Side-chain changes at the interface of an antibody Fv with a YdhG-like protein

The target is a bacterial YdhG-like domain-containing protein: MEVNEFMQKLEHPLKAEVEALRKIIREADPKIAERVKWNAPSYYYKLDMAAFNLRQTKFVQLILIFPKGLIKDTSGLLLGDWKDRREARFANMEEVRAKAPALKKVVREWVKLVEQTC

The starting binder is an antibody Fv: VH: QVQLVQSGAEVKKPGASVKVSCKASGYTFTRRLINWVRQAPGQGLEWMGWISLKDGNTDYAQKVQGRVTMTADTSTSTAYMDLRSLRSDDTAVYYCARSPRTDDGDSRMVWGQGTTVTVSS VL: DIVMTQTPLSLSVTPGQPASISCKSSQSLEDILGINLLYWYLQKPGQPPQLLIYEASKRASGVPDRFSGSGSGTDFTLKISRVEAEDVGIYYCMQDYTDRLTFGQGTKVEIK

A model of the two together, with the target as the first chain:
Amino acid sequence: MEVNEFMQKLEHPLKAEVEALRKIIREADPKIAERVKWNAPSYYYKLDMAAFNLRQTKFVQLILIFPKGLIKDTSGLLLGDWKDRREARFANMEEVRAKAPALKKVVREWVKLVEQTC
Amino acid sequence: QVQLVQSGAEVKKPGASVKVSCKASGYTFTRRLINWVRQAPGQGLEWMGWISLKDGNTDYAQKVQGRVTMTADTSTSTAYMDLRSLRSDDTAVYYCARSPRTDDGDSRMVWGQGTTVTVSS
Amino acid sequence: DIVMTQTPLSLSVTPGQPASISCKSSQSLEDILGINLLYWYLQKPGQPPQLLIYEASKRASGVPDRFSGSGSGTDFTLKISRVEAEDVGIYYCMQDYTDRLTFGQGTKVEIK
């Protein structure tokens, strides 16, 4: 409910892509919950998993947090070299669709790690 | 360079309306919001709301909700703020301002020069 | 809405001496990447506000290095290492963490 209201008021050039990614993340694993955190749609299960960073306007930025260890990703989805987080970027709907399988795989693996260690 | 140029000073009586314009130049594409901020004599800055030049969506501060209408004309890159049912405590300098972007290192909030609105009988 | 509280509201400074202004927010202004969406403005008499500091600690272009910003989360500080006559005016903190902007009450800085 709160996230739907946030999205209704959101001004972002790639709002349609954000909505599509919300659906992809929630469909990846039913244990993932959604809330507004960091002034954006955010995803968690026992621990924070991900949040959009909507200040970027040329692409949708999704930040993933790996408190139980980084996940191996051979697809090129996960970018950056931070200690415990990575970013994924989506410039348009075509990229959302193309990267969806890799994103779902990362989400499922993330949940497995949290289940094993919490 | 990005500039915001506002319409001139207004003197109004209580109960009237005022419409202030804000013309953007130098960067007019609609990826940013135009904010309206006012400052009563001797007082601080008070946010009134914003308008998106892309689609005309708005959000208003609670204090002015119901009395303010913000509009835009994308063909002229001009934003408007219409304040109705004026009261003496609406006397202020009204600024338009464009929010900064974090994805551009040279981006910062750009302010118009201000429009003085005086409400007196 | 996010409440921004500045202290002090007025400050008289001997020329060449330091000044320090505090801004506290009612909630964290830190985004998921650790960036604090807190801004400092100087408003000189008869002028619109001019940006001094963005993202809590970054100086805007053309701002002298005697101005510095620090802090994170809910507590922020603007420091002027050596106040000059041109620094007189009212200083405001502002948050752009949400798109509903809010400002501190202002701090008037004068030379004594």

Numbering is sequential along each chain. Binder residues are marked heavy or light, and unmarked residues belong to the target. The site combines a largely hydrophobic patch (W38, A51, I63, I65 and W82), which meets CDR-L1, with polar loop residues: E11 faces CDR-H2, T57 faces CDR-H3, and N39 and R55 face CDR-L3. All structures are predicted, and every binding outcome is computed from them rather than measured. Each round alters the reference, the best design so far, and is compared with it.

1. In this model, heavy D103H with light Y39D appears to leave the binder far worse at binding the target. In the reference, heavy D103 in CDR-H3 hydrogen-bonds to the side chain and backbone of T57, while light Y39 in CDR-L1 grazes R55. The variant cannot be placed reliably, so loss of the T57 bonds is only a possible cause.

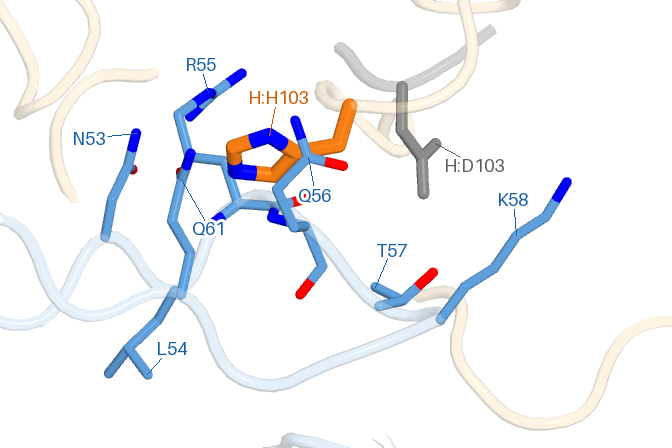
Heavy D103H is laid onto the earlier design's pose near target R55, Q56, T57 and K58, with the old side chain gray, the new one orange and target residues blue. Here and below, any dashes link polar atoms that lie close in one sampled model; some don't hold up in repeat predictions, and the text doesn't count them.

2. It would seem that heavy L33D with light L37I leaves predicted affinity lower. Heavy L33 in CDR-H1 lies at the edge of E11, and light L37 in CDR-L1 rests against R55. An aspartate could repel E11, but the variant's pose is uncertain and neither change is tested alone.

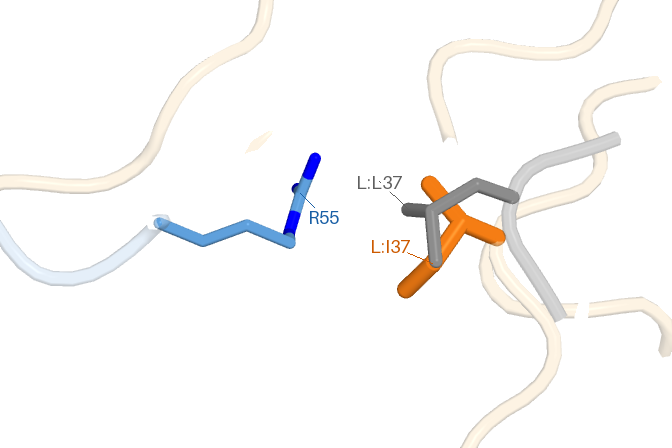
Light L37I is shown with target R55.

3. Light I32V seems to help modelled binding and enters the reference. This CDR-L1 isoleucine packs against W38, A51, I63 and I65, and its backbone hydrogen-bonds to R85. Valine retains all but the I65 contact. The smaller branched side chain may fit the patch more comfortably, although the contacts alone do not explain the gain.

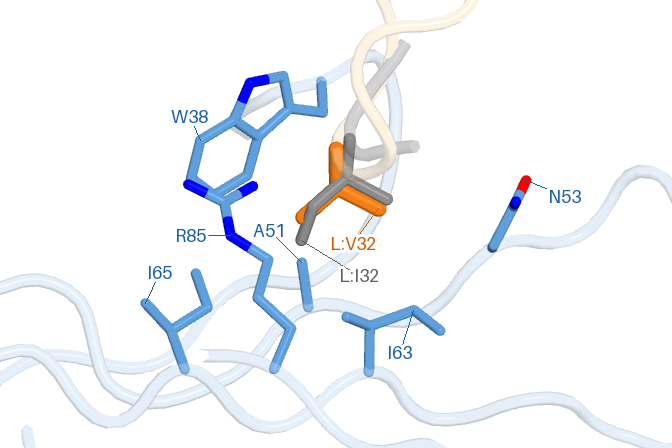
Light I32V is shown with target W38, A51, I63, I65 and R85.

4. Following light L33Y, predicted binding is greatly reduced. The leucine, also in CDR-L1, lies against I63 and W82, whereas the tyrosine variant has no dependable pose. A large, rigid ring may be too much for this part of the patch.

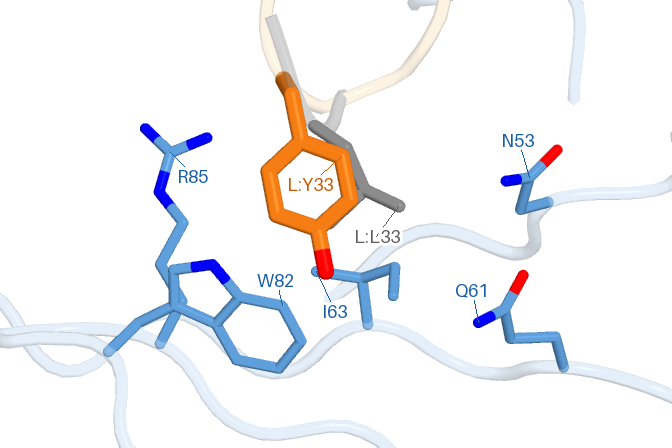
Light L33Y is shown with target I63, W82 and R85.

5. In this model, light L33Q appears to make the Fv a far poorer binder. Glutamine keeps the leucine's contact with I63 and hydrogen-bonds to N53, but gives up W82. Elsewhere, heavy K54 loses a hydrogen bond to the P13 backbone. Taken with round 4, this suggests that light position 33 suits a nonpolar side chain of moderate size.

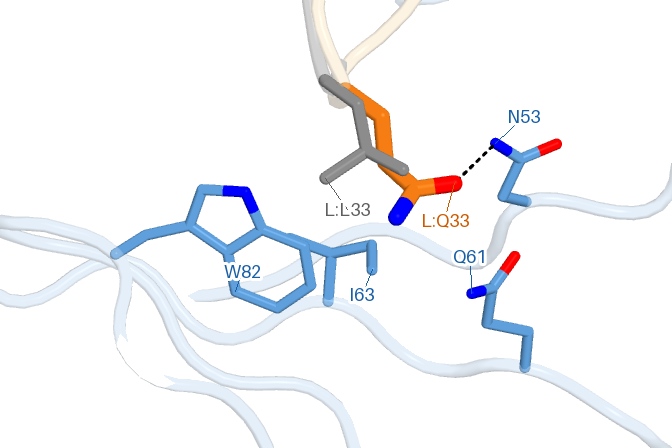
Light L33Q is shown with target N53, I63 and W82.

6. Heavy L33Y would seem to lower computed affinity. Leucine and tyrosine alike only brush E11, so the larger ring adds no useful interaction, and the contacts leave the decline unexplained.

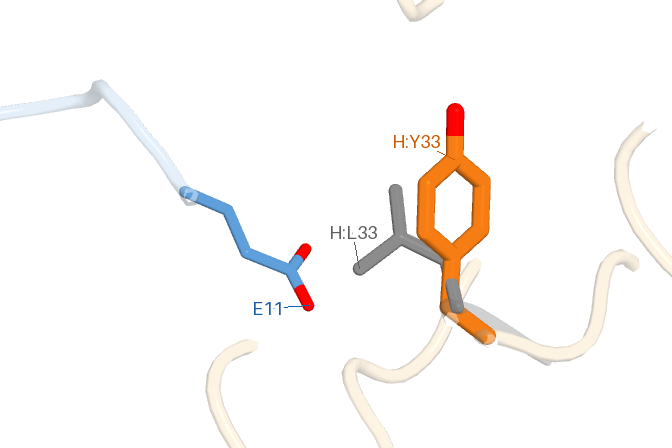
Heavy L33Y is shown with target E11.

7. Heavy R31N seems to hurt predicted binding. The CDR-H1 arginine hydrogen-bonds to the T57 backbone, whereas asparagine makes no lasting contact with the target, probably because it is too short. The bond from heavy K54 to the P13 backbone also disappears.

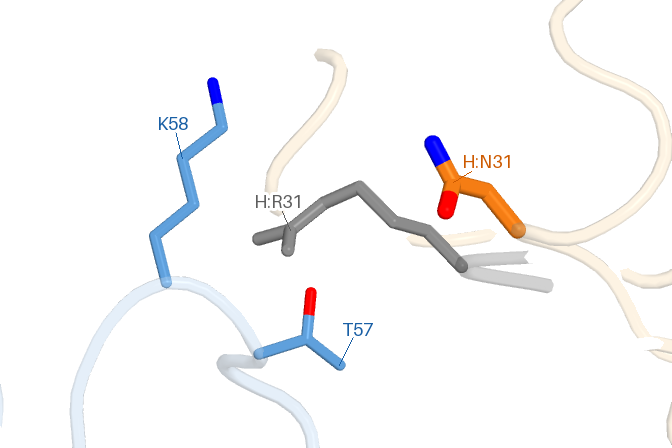
Heavy R31N is shown with target T57 and K58.

8. Following light V32L and light Y97H, modelled binding is sharply reduced. Light V32 sits against W38, A51 and I63, while light Y97 in CDR-L3 covers W38 and N39 and bonds to N39 through its backbone. No trustworthy pose emerges for the variant. Leucine may crowd the patch, or the smaller, more polar histidine may cover W38 poorly.

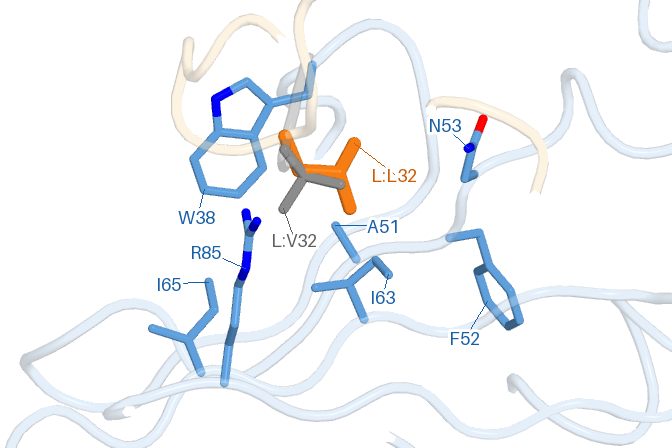
Light V32L is shown with target W38, A51, I63 and I65.

9. In this model, heavy D55S appears to leave the binder better at binding the target, and it is carried forward. The CDR-H2 aspartate holds a negative charge close to that of E11. Serine hydrogen-bonds to E11 instead, so the gain plausibly comes from exchanging repulsion for a neutral donor.

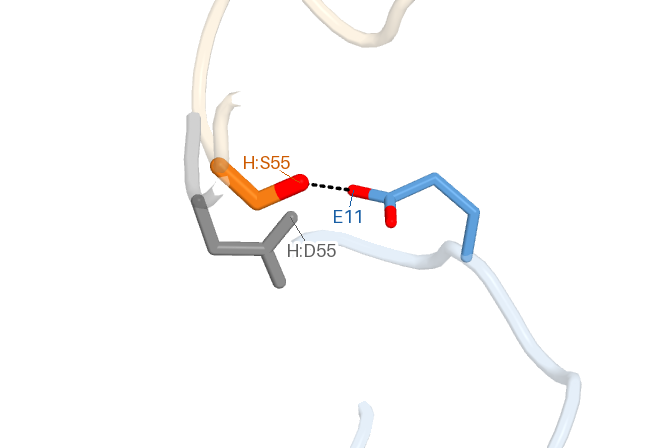
Heavy D55S is shown with target E11.

10. It would seem that heavy K54R with light L33G leaves predicted affinity lower. Where the CDR-H2 lysine only skims P13, arginine packs against it, forms a salt bridge with E11 and bonds to the H12 backbone. Glycine, however, loses the leucine's packing with I63 and W82 and scarcely reaches R85. Light D31 gains a hydrogen bond to N53, while the backbone of heavy D103 loses one to K58. The missing hydrophobic packing probably outweighs the additions.

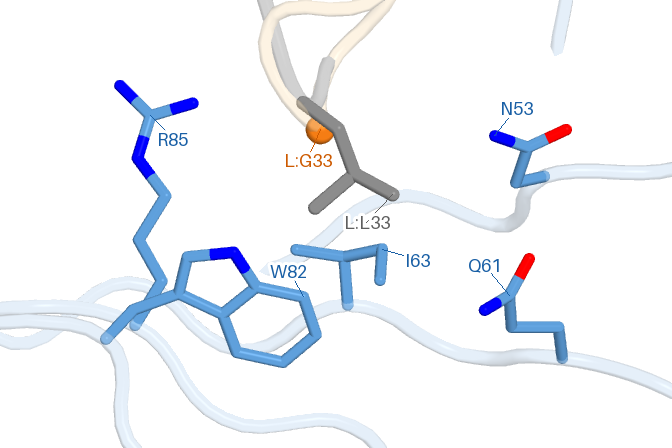
Light L33G is shown with target I63, W82 and R85.

11. Light D96K seems to hurt computed binding. The CDR-L3 aspartate holds R55 through a salt bridge and a backbone hydrogen bond. Lysine, which shares the charge of R55, finds no stable partner on the target. Light D31 and light E55 form salt bridges with R55 instead, apparently without making up the loss.

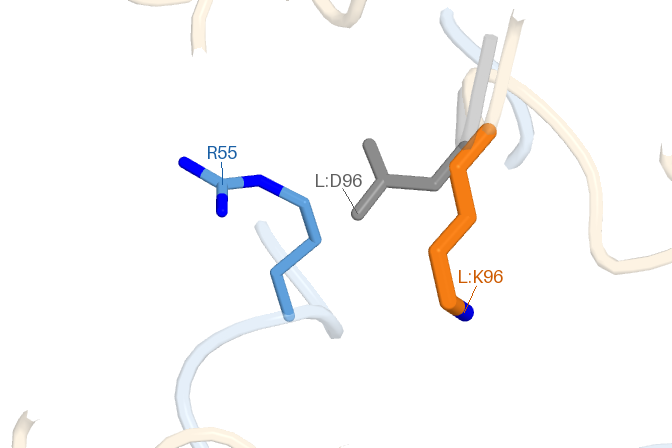
Light D96K is shown with target R55.

12. Following heavy S52R, predicted binding is greatly reduced. The CDR-H2 serine lies against E11 and hydrogen-bonds to it, while arginine keeps the packing and substitutes a salt bridge. Since the charges are complementary, the contacts offer no clear cause, though arginine may be too bulky here.

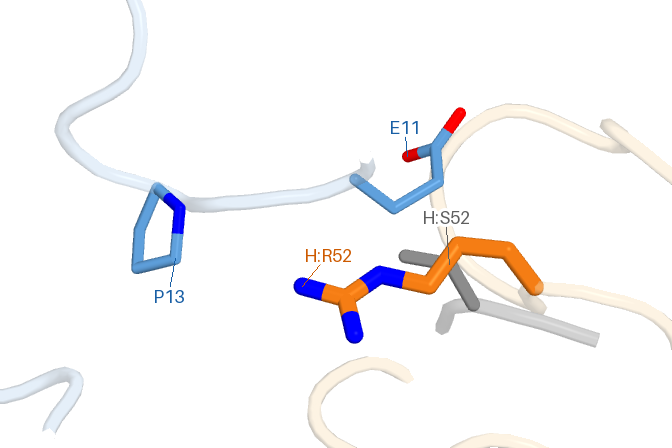
Heavy S52R is shown with target E11 and P13.

13. In this model, heavy K54R with heavy T102Y appears to improve binding, and both join the reference. Arginine again replaces a faint touch on P13 with packing, and adds a salt bridge to E11. In CDR-H3, the threonine hardly meets R55 and Q56, whereas tyrosine lies against R55 and hydrogen-bonds to it. Either change may contribute, and the result supports light L33G as the likely liability in round 10.

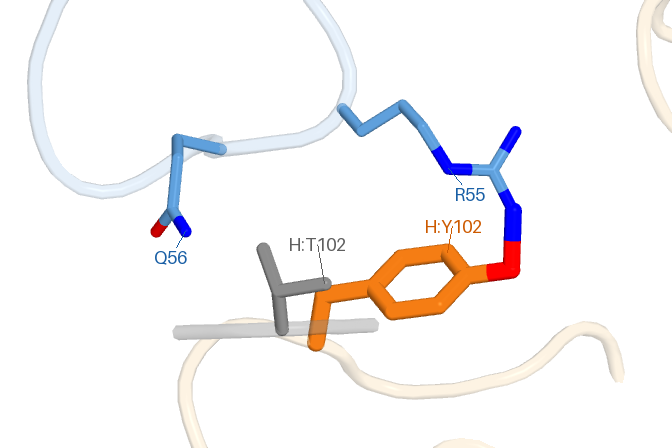
Heavy T102Y is shown with target R55 and Q56.

14. Heavy D103Q with light Y97I would seem to leave expected affinity far lower. Glutamine keeps the aspartate's bond to the T57 side chain and its contact with K58, but neither bonds to the T57 backbone nor packs against that residue. Isoleucine preserves the backbone bond to N39 without the tyrosine's packing against W38 and N39. Heavy Y102 also loses its bond to R55. The blame cannot be apportioned between the changes.

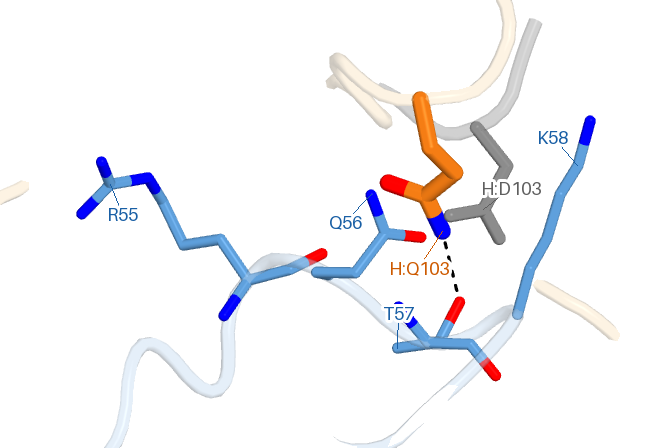
Heavy D103Q is shown with target R55, T57 and K58.

15. The pairing of heavy Y102D and heavy D104Y seems to matter little for predicted binding, and the reference stands. At heavy position 102, aspartate trades the tyrosine's hold on R55 for packing with Q56 and T57 and a hydrogen bond to T57. At heavy position 104, previously in glancing contact with K58, tyrosine packs against N53 and R55 and bonds to N53. Heavy D103 loses packing and a hydrogen bond with T57. The neighbours appear to exchange roles, keeping a ring on R55 and an aspartate on T57.

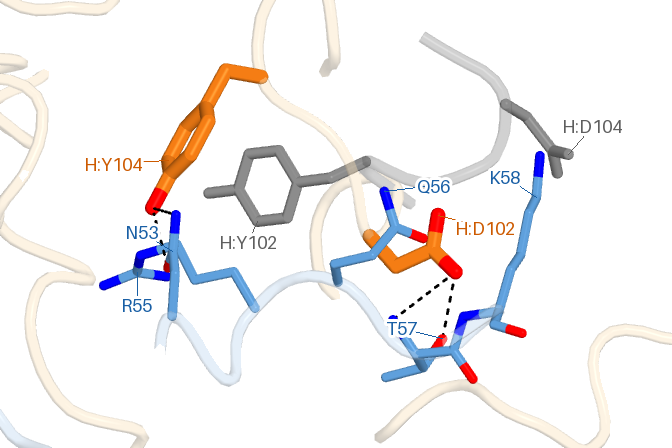
Heavy Y102D and heavy D104Y are shown with target N53, R55, Q56, T57 and K58.

16. Following heavy S52L and light E30G, modelled binding is reduced. Leucine still meets E11 but cannot supply the serine's hydrogen bond, while light position 30 in CDR-L1 only grazes W38 before and after. Heavy N57 gains packing with E11, but heavy R54 loses its E11 salt bridge and P13 packing, and heavy Y102 its bond to R55. As in round 12, bulk at heavy position 52 is a plausible cause, though the glycine may contribute.

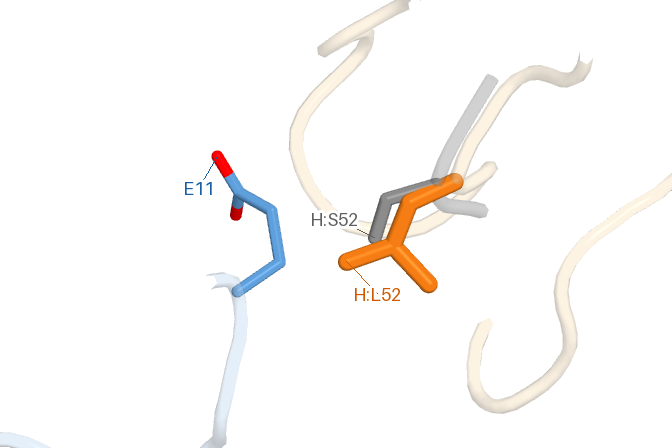
Heavy S52L is shown with target E11.

The best design overall is that of round 13, which carries light I32V and heavy D55S, K54R and T102Y. It is predicted to bind far better than the starting design, and its interface is modelled with confidence.

Its sequence is: VH: QVQLVQSGAEVKKPGASVKVSCKASGYTFTRRLINWVRQAPGQGLEWMGWISLRSGNTDYAQKVQGRVTMTADTSTSTAYMDLRSLRSDDTAVYYCARSPRYDDGDSRMVWGQGTTVTVSS VL: DIVMTQTPLSLSVTPGQPASISCKSSQSLEDVLGINLLYWYLQKPGQPPQLLIYEASKRASGVPDRFSGSGSGTDFTLKISRVEAEDVGIYYCMQDYTDRLTFGQGTKVEIK

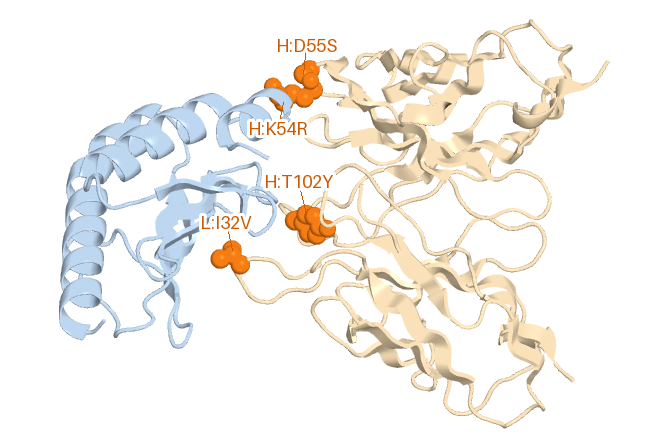
The final complex is shown with the target pale blue, the binder pale orange and the side chains that differ from the start as orange spheres.

On the hydrophobic patch, the predictions favour aliphatic side chains of matched size, light V32 and light L33, with the ring of light Y97 over W38 and N39. Around E11 they favour neutral hydrogen-bond donors (heavy S52, heavy S55 and heavy N57), alongside the packing of heavy W50 and the positive charge of heavy R54. R55 is best served by the acidic light D96 and a CDR-H3 tyrosine, with light L37 beside it, and T57 by a CDR-H3 aspartate. The predictions argue against tyrosine, glutamine and probably glycine at light 33, a positive charge at light 96, a negative charge at heavy 55, bulk at heavy 52, tyrosine at heavy 33, and shortening heavy R31 to asparagine.